Designing a nanobody against LSm3

The target is U6 snRNA-associated Sm-like protein LSm3: MAELRTIQLPIDLIKLALDEPVLVKLRGNRILKGKLHAYDEHLNMILGNVTESITSVSEDSSLTETKRNVDMLFVRGDGVILVSPSVAP

The starting nanobody, numbered sequentially along its chain, is: QVQLQESGGGLVQAGGSLRLSCAASGNTDNIVVMGWYRQAPGKEREFVAGIFLSIPFYADSVKGRFTISRDNAKNTVYLQMNSLKPEDTAVYYCAAIEGSYYMDYWGQGTQVTVSS

The predicted pose of the binder on its target:
């Protein structure tokens, strides 16, 4: 059974995820899932076919997840908390 | 304040090749990505190829057939399209990202028609 792994990325590990689905956690409870098209030495990334999920707390203390789809997204490396491979079942 | 101008479209037989060009002018210093989208009649516009700095990337449907490249001195990107198929028929748009999360600039489009 495949499972998601958290990777603190040396640059050589991120190259293994090129053209593959990745999960990117950003500040503000934001998670991006998409295909890693490109990256640079500062971990700026271009993602494709992106689903962005933001988790927030509703008035009744329940968790609310807002999702949107974006075809292509430029991600600044300075906002990235982690990047991990995203494997399909 | 970026202008994008495509050229190189036309009619070609299946199996043939075309080379598209996109010249960027204006305040191009902050362009992060340049690339190509296409729109066939009755379909949504779809991503084809892009270049981030000097790093090319492609949609699955064109990998191995199309090559994107950049001439930094001319602020121009090229799309070499080989082994063309009728399903590649579309208007091809040049697009660019300037320091934002999504495409900021679009060209006027150039028609590519691939006949059987």
């Amino acid at each position: 059974m495949a499972e998601l792994r958290t990777i603190q990325l040396p640059i050589d590990l991120i190259k293994l995820a090129l053209d593959e689905p990745v999960l990117v956690k950003l500040r503000g409870n934001r998670i991006l899932k998409g295909k890693l098209h490109a990256y640079d030495e500062h971990l700026n990334m271009i993602l494709g076919n992106v689903t962005e999920s933001i988790t927030s707390v509703s008035e009744d203390s329940s968790l609310t997840e807002t999702k949107r789809n974006v075809d292509m997204l430029f991600v600044r490396g300075d906002g990235v908390i982690l990047v991990s491979p995203s494997v399909a079942p | 304040q970026v202008q994008l101008q495509e050229s190189g479209g036309g009619l070609v037989q299946a199996g043939g090749s075309l080379r598209l060009s996109c010249a960027a002018s204006g305040n191009t210093d902050n362009i992060v990505v340049m690339g190509w989208y296409r729109q066939a009649p009755g379909k949504e516009r779809e991503f084809v190829a892009g270049i981030f700095l000097s790093i090319p990337f492609y949609a699955d449907s064109v990998k191995g057939r199309f090559t994107i490249s950049r001439d930094n001195a001319k602020n121009t990107v090229y799309l070499q399209m080989n082994s063309l198929k009728p399903e590649d028929t579309a208007v091809y748009y040049c697009a660019a990202i300037e320091g934002s999360y999504y495409m900021d600039y679009w060209g006027q489009g150039t028609q590519v028609t691939v006949s059987s």

All structures and binding effects here are model predictions, and experiments could show something different.

In CDR2, the binder's F52 rests against target A38, Y39, D40, I46 and F74, while its I55 touches target A38. What do F52→R and I55→F do to predicted binding? They impair it severely, leaving no reliable pose. A charged arginine probably suits this largely nonpolar patch poorly, though the bulkier residue at 55 may also contribute.

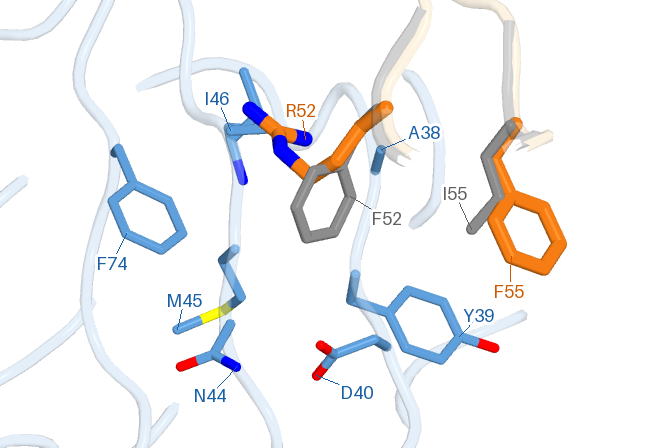
F52→R and I55→F overlaid on the earlier pose near target A38, D40, I46 and F74, with old side chains gray, new ones orange and target residues blue. The close-ups each come from a single predicted structure, whose polar contacts are dashed; the text counts only contacts that most of the models share.

The binder's other CDR2 phenylalanine, F57, lies against target H37, I46 and M72. Do F57→L and F52→Y leave predicted binding intact? No, they impair it, and the pose becomes uncertain. Leucine may cover less surface than the ring did, but this trial cannot separate the edits.

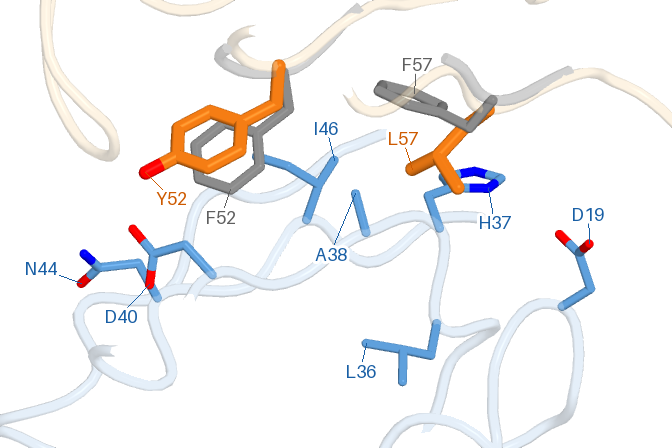
F57→L and F52→Y overlaid on the earlier pose near target H37, A38, D40 and I46.

In CDR3, the binder's Y101 contacts target L73 and F74, with a backbone-to-backbone hydrogen bond to F74, while its Y102 grazes target M72. Is it true that Y101→T and Y102→E weaken predicted binding? No, they strengthen it, and this becomes the working design. T101 only brushes target F74, but E102 forms a salt bridge with target R68 and sits against V70. The new charge pair plausibly outweighs the lost contacts.

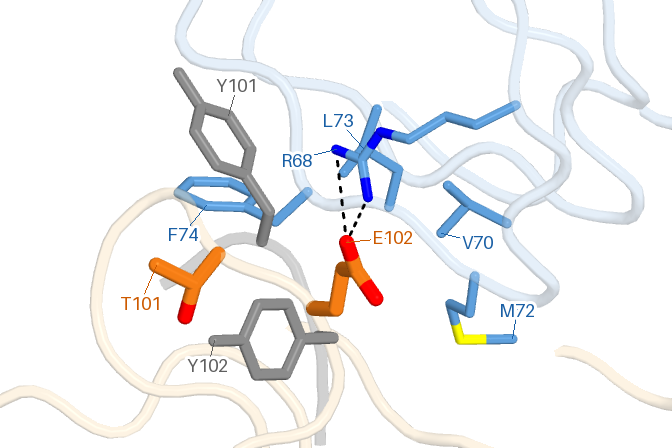
Y101→T and Y102→E beside target R68, V70, M72 and F74.

The binder's V33, in CDR1, contacts target I46, and its L53, in CDR2, just reaches target D40. How do V33→I and L53→A affect predicted binding? They impair it. I33 still meets target I46, while A53 has no lasting contact. Binder F47 gains target H37, but F52 loses target Y39 and I97 loses target F74, so the edits may disturb their neighbors' packing.

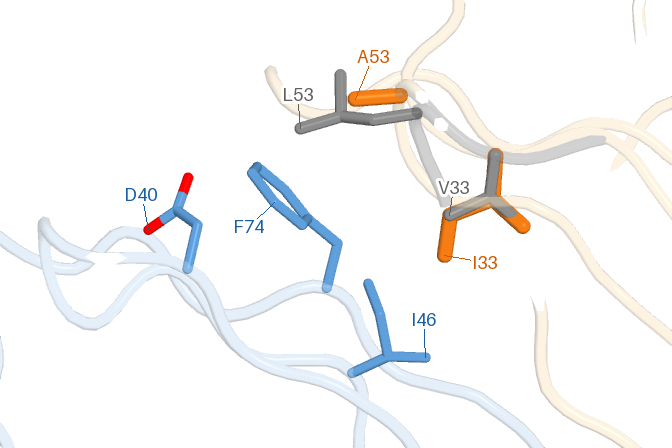
V33→I and L53→A beside target D40, I46 and F74.

The binder's G99, in CDR3, skims target F74, and its F57 still covers target H37, I46 and M72. Does predicted binding survive F57→Y and G99→R? No, it falls sharply, with no dependable pose. One possibility is that the site around 57 has no room or partner for a hydroxyl.

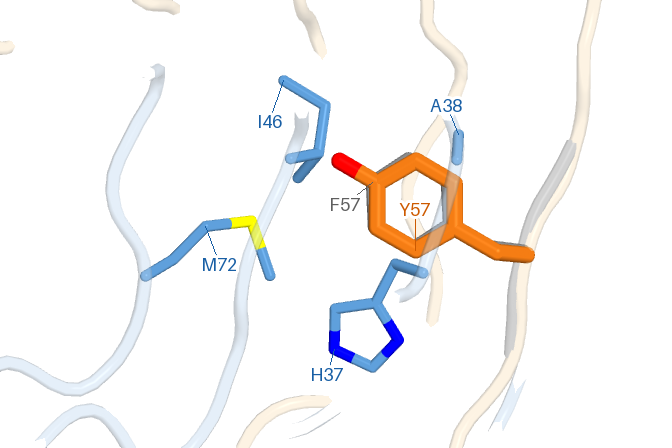
F57→Y overlaid on the earlier pose near target H37, I46 and M72.

Like G99, the binder's T101 makes only glancing contact with target F74. Would pairing G99→R with T101→V make a weaker binder? No, predicted binding barely shifts, and the working design stays. R99 leans on target F74, which V101 only grazes. Binder F47 gains target H37, I97 trades target F74 for M72, and Y37 loses its hydrogen bond to target D71. Since arginine is tolerated here, F57→Y looks the likelier cause of the previous loss.

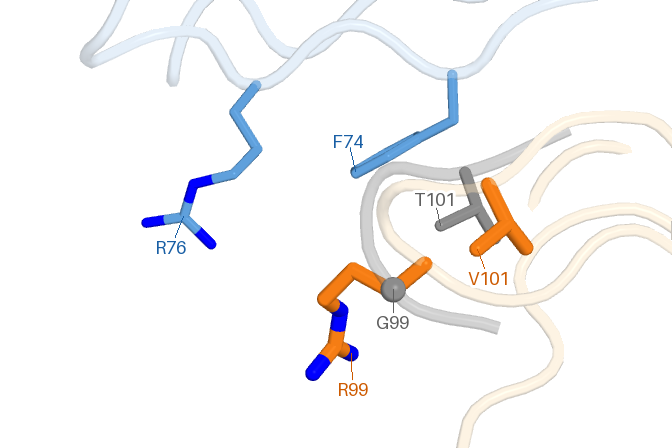
G99→R and T101→V beside target F74 and R76.

The binder's V32, in CDR1, contacts target F74, its I55 meets target A38, and its F57 spans target H37, I46 and M72. What follows from V32→Y, I55→M and F57→N? Predicted binding is badly impaired, and no convincing pose emerges. A small polar asparagine seems a poor substitute for the ring at 57, although any of these edits could be responsible.

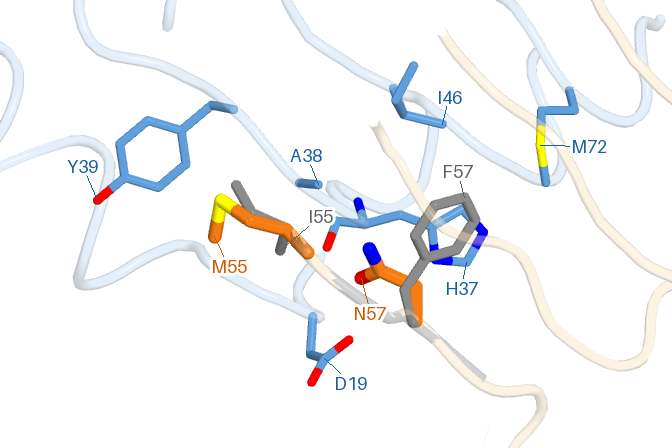
F57→N and I55→M overlaid on the earlier pose near target H37, A38, I46 and M72.

In CDR3, the binder's I97 presses against target F74, which its G99 scarcely reaches. Do I97→S and G99→D preserve predicted binding? No, they greatly impair it, and the pose is unreliable. Serine would withdraw nonpolar bulk from target F74, a plausible cost, though that edit is not tested alone.

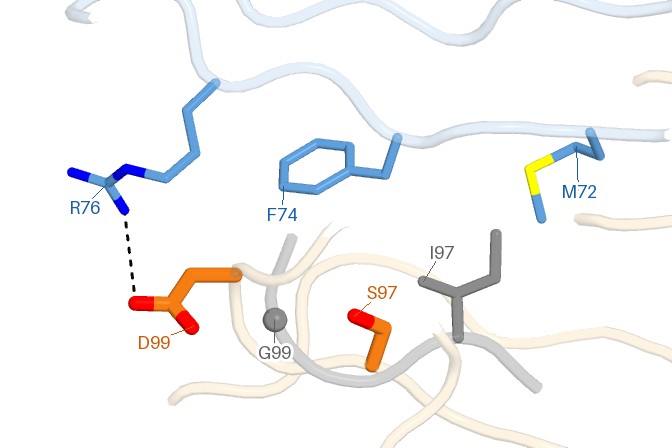
I97→S and G99→D beside target M72, F74 and R76.

With binder V32 on target F74 and binder F57 on target H37, I46 and M72, is it true that V32→I and F57→Y weaken predicted binding? Yes, by a wide margin, and the pose cannot be trusted. Each edit adds very little bulk, which hints at a tight fit at one or both positions.

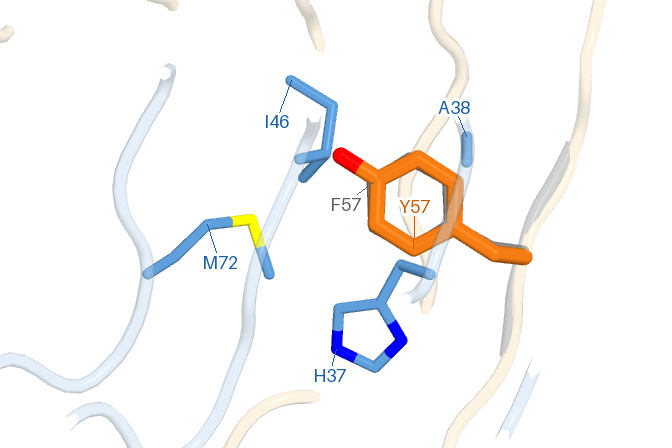
F57→Y overlaid on the earlier pose near target H37, A38, I46 and M72.

The binder's F52 still lies across target A38, Y39, D40, I46 and F74, with its G99 at the edge of target F74. What do F52→Y and G99→D do together? They improve predicted binding, and both enter the working design. Y52 gives up target Y39 but hydrogen-bonds to D40. D99 contacts target F74 and forms a salt bridge with R76. Binder F47 gains target H37, I97 moves from target F74 to M72, and Y37 loses its bond to target D71. The new polar pairings may explain the gain, which also casts suspicion on these edits' earlier partners, F57→L and I97→S.

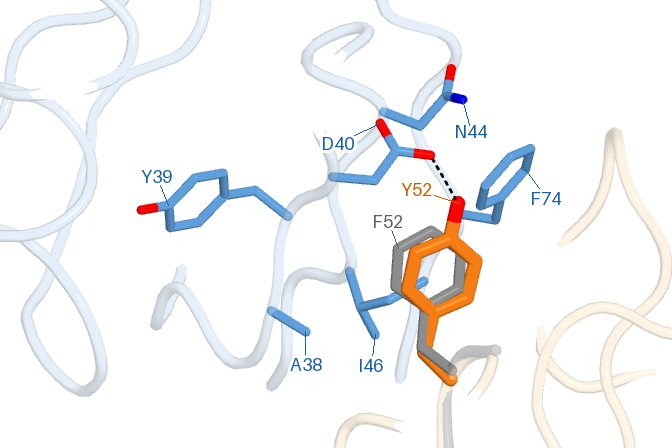
F52→Y beside target A38, D40, I46 and F74.

Now the binder's Y52 hydrogen-bonds to target D40 while covering A38, I46 and F74. In CDR3, its E98 has no stable contact and its T101 grazes target L73 and F74. Do Y52→F, E98→K and T101→Y leave predicted binding intact? Yes, and they improve it, so all three are carried forward. F52 trades the hydrogen bond for contact with target Y39. Y101 restores the backbone bond to target F74 and lies against F74 and R76, while K98 finds no steady partner. Binder Y37 regains its bond to target D71 and I97 returns from target M72 to F74, though F47 leaves target H37 and D99 loses its salt bridge. Better packing around target F74 may be the reason, but no single edit can take the credit.

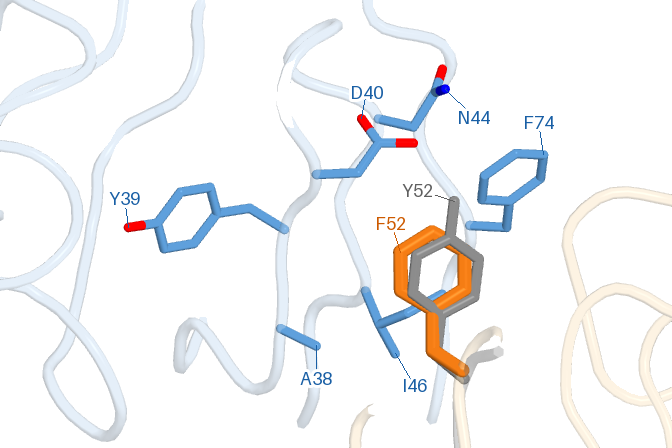
Y52→F beside target A38, Y39, D40, I46 and F74.

The binder's V33 rests on target I46, and its L53 brushes target D40. Would V33→P and L53→K weaken predicted binding? Yes, greatly. P33 touches target I46 and F74, and K53 forms a salt bridge with target D40, but the pose shifts. Binder F47, I97 and K98 pick up contacts along target D71 to L73, while V32 loses target F74 and Y37 loses target D71. Proline's constrained backbone may move the binder in a way the salt bridge cannot repay.

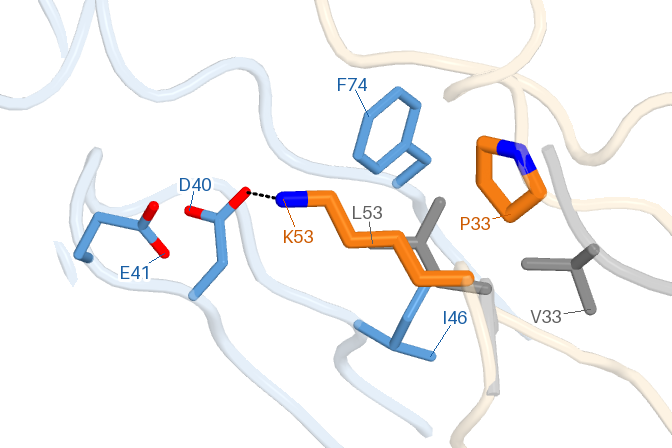
V33→P and L53→K beside target D40, I46 and F74.

The binder's E102 pairs with target R68 and touches V70, while its F57 sits on target H37, I46 and M72. How does predicted binding respond to F57→L and E102→N? It drops steeply, without a credible pose. Removing both an aromatic ring and a charge probably loosens separate parts of the interface.

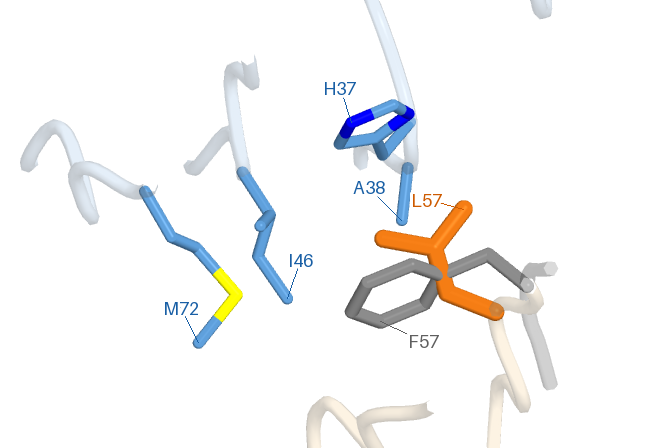
F57→L beside target H37, A38, I46 and M72.

The binder's L53 skims target D40, and its I97 contacts target F74. Does predicted binding hold up under L53→R and I97→L? No, it is impaired. R53 forms a salt bridge with target D40, but L97 only grazes target F74. Binder Y101 moves onto target L73, losing its backbone bond and its packing on F74 and R76. Isoleucine's shape may help hold CDR3 in place.

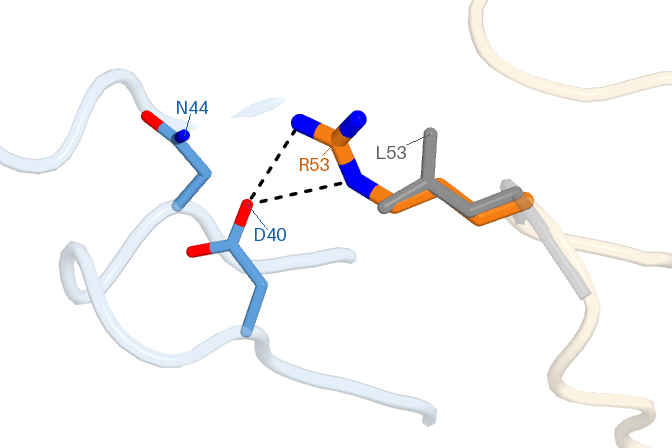
L53→R beside target D40 and N44.

The binder's Y101 lies against target F74 and R76 and bonds to the F74 backbone, while its F57 covers target H37, I46 and M72. Is it true that F57→L and Y101→D make a weaker binder? Yes, predicted binding is far weaker and the pose is doubtful. Leucine at 57 is again suspect, though aspartate may also sit poorly beside the target's F74 ring.

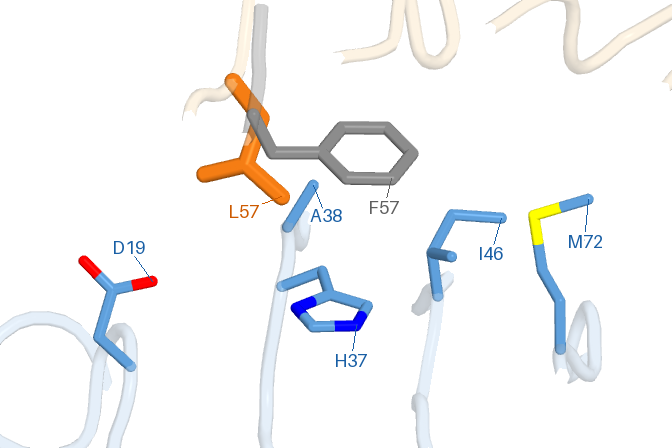
F57→L beside target H37, A38, I46 and M72.

With binder V33 against target I46 and binder Y101 against target F74 and R76, what do V33→N and Y101→F do? They severely impair predicted binding, and no reliable pose remains. Position 101 has accepted threonine and valine, so a polar asparagine facing target I46 is the likelier problem, though the lost hydroxyl could matter too.

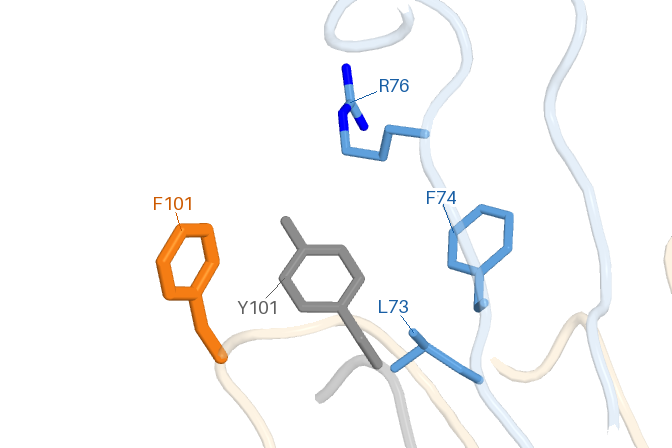
Y101→F overlaid on the earlier pose near target L73, F74 and R76.

The best design overall is the working design from the eleventh trial, which differs from the start by E98→K, G99→D and Y102→E. It has a confidently modelled interface and is predicted to bind far better than the starting nanobody.

Its sequence is: QVQLQESGGGLVQAGGSLRLSCAASGNTDNIVVMGWYRQAPGKEREFVAGIFLSIPFYADSVKGRFTISRDNAKNTVYLQMNSLKPEDTAVYYCAAIKDSYEMDYWGQGTQVTVSS

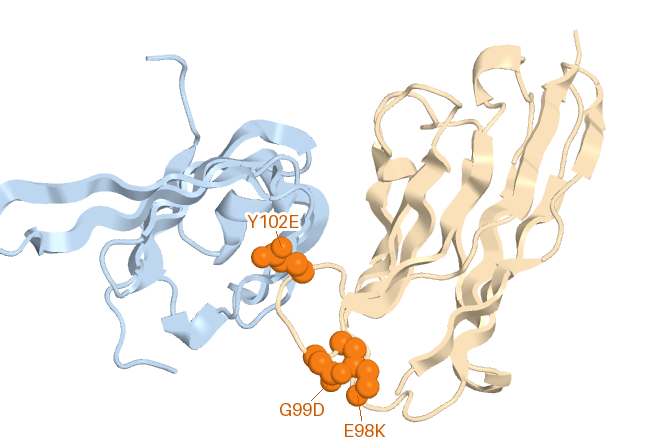
The final complex, with the target pale blue, the binder pale orange and side chains that differ from the start as orange spheres.

The predictions favor a binder that covers the target's strand surface around A38, I46, M72 and F74 with closely fitting nonpolar side chains. On the binder, that means phenylalanine or tyrosine at 52, phenylalanine at 57, valines at 32 and 33, and isoleucines at 55 and 97, with F47 and M103 against target M72. Position 101 is more forgiving, but the best design has tyrosine there, with a backbone bond to target F74.

Around this core, the predictions favor complementary polar groups: binder E102 with target R68 and, in the framework, D60 with target K35, K63 with target D19, and Y37 with target D71. Binder position 99 tolerates either charge, and the contacts do not explain any benefit from K98.

The main thing to avoid is replacing the binder's F57, since every variant that does so loses its reliable pose, although always alongside other edits. Variants that change binder 32, 33, 55 or 97, or put arginine at 52, also have weaker predicted binding. So do both that reach target D40 with a positive residue at 53, suggesting that an added salt bridge is worth little unless the core packing is kept.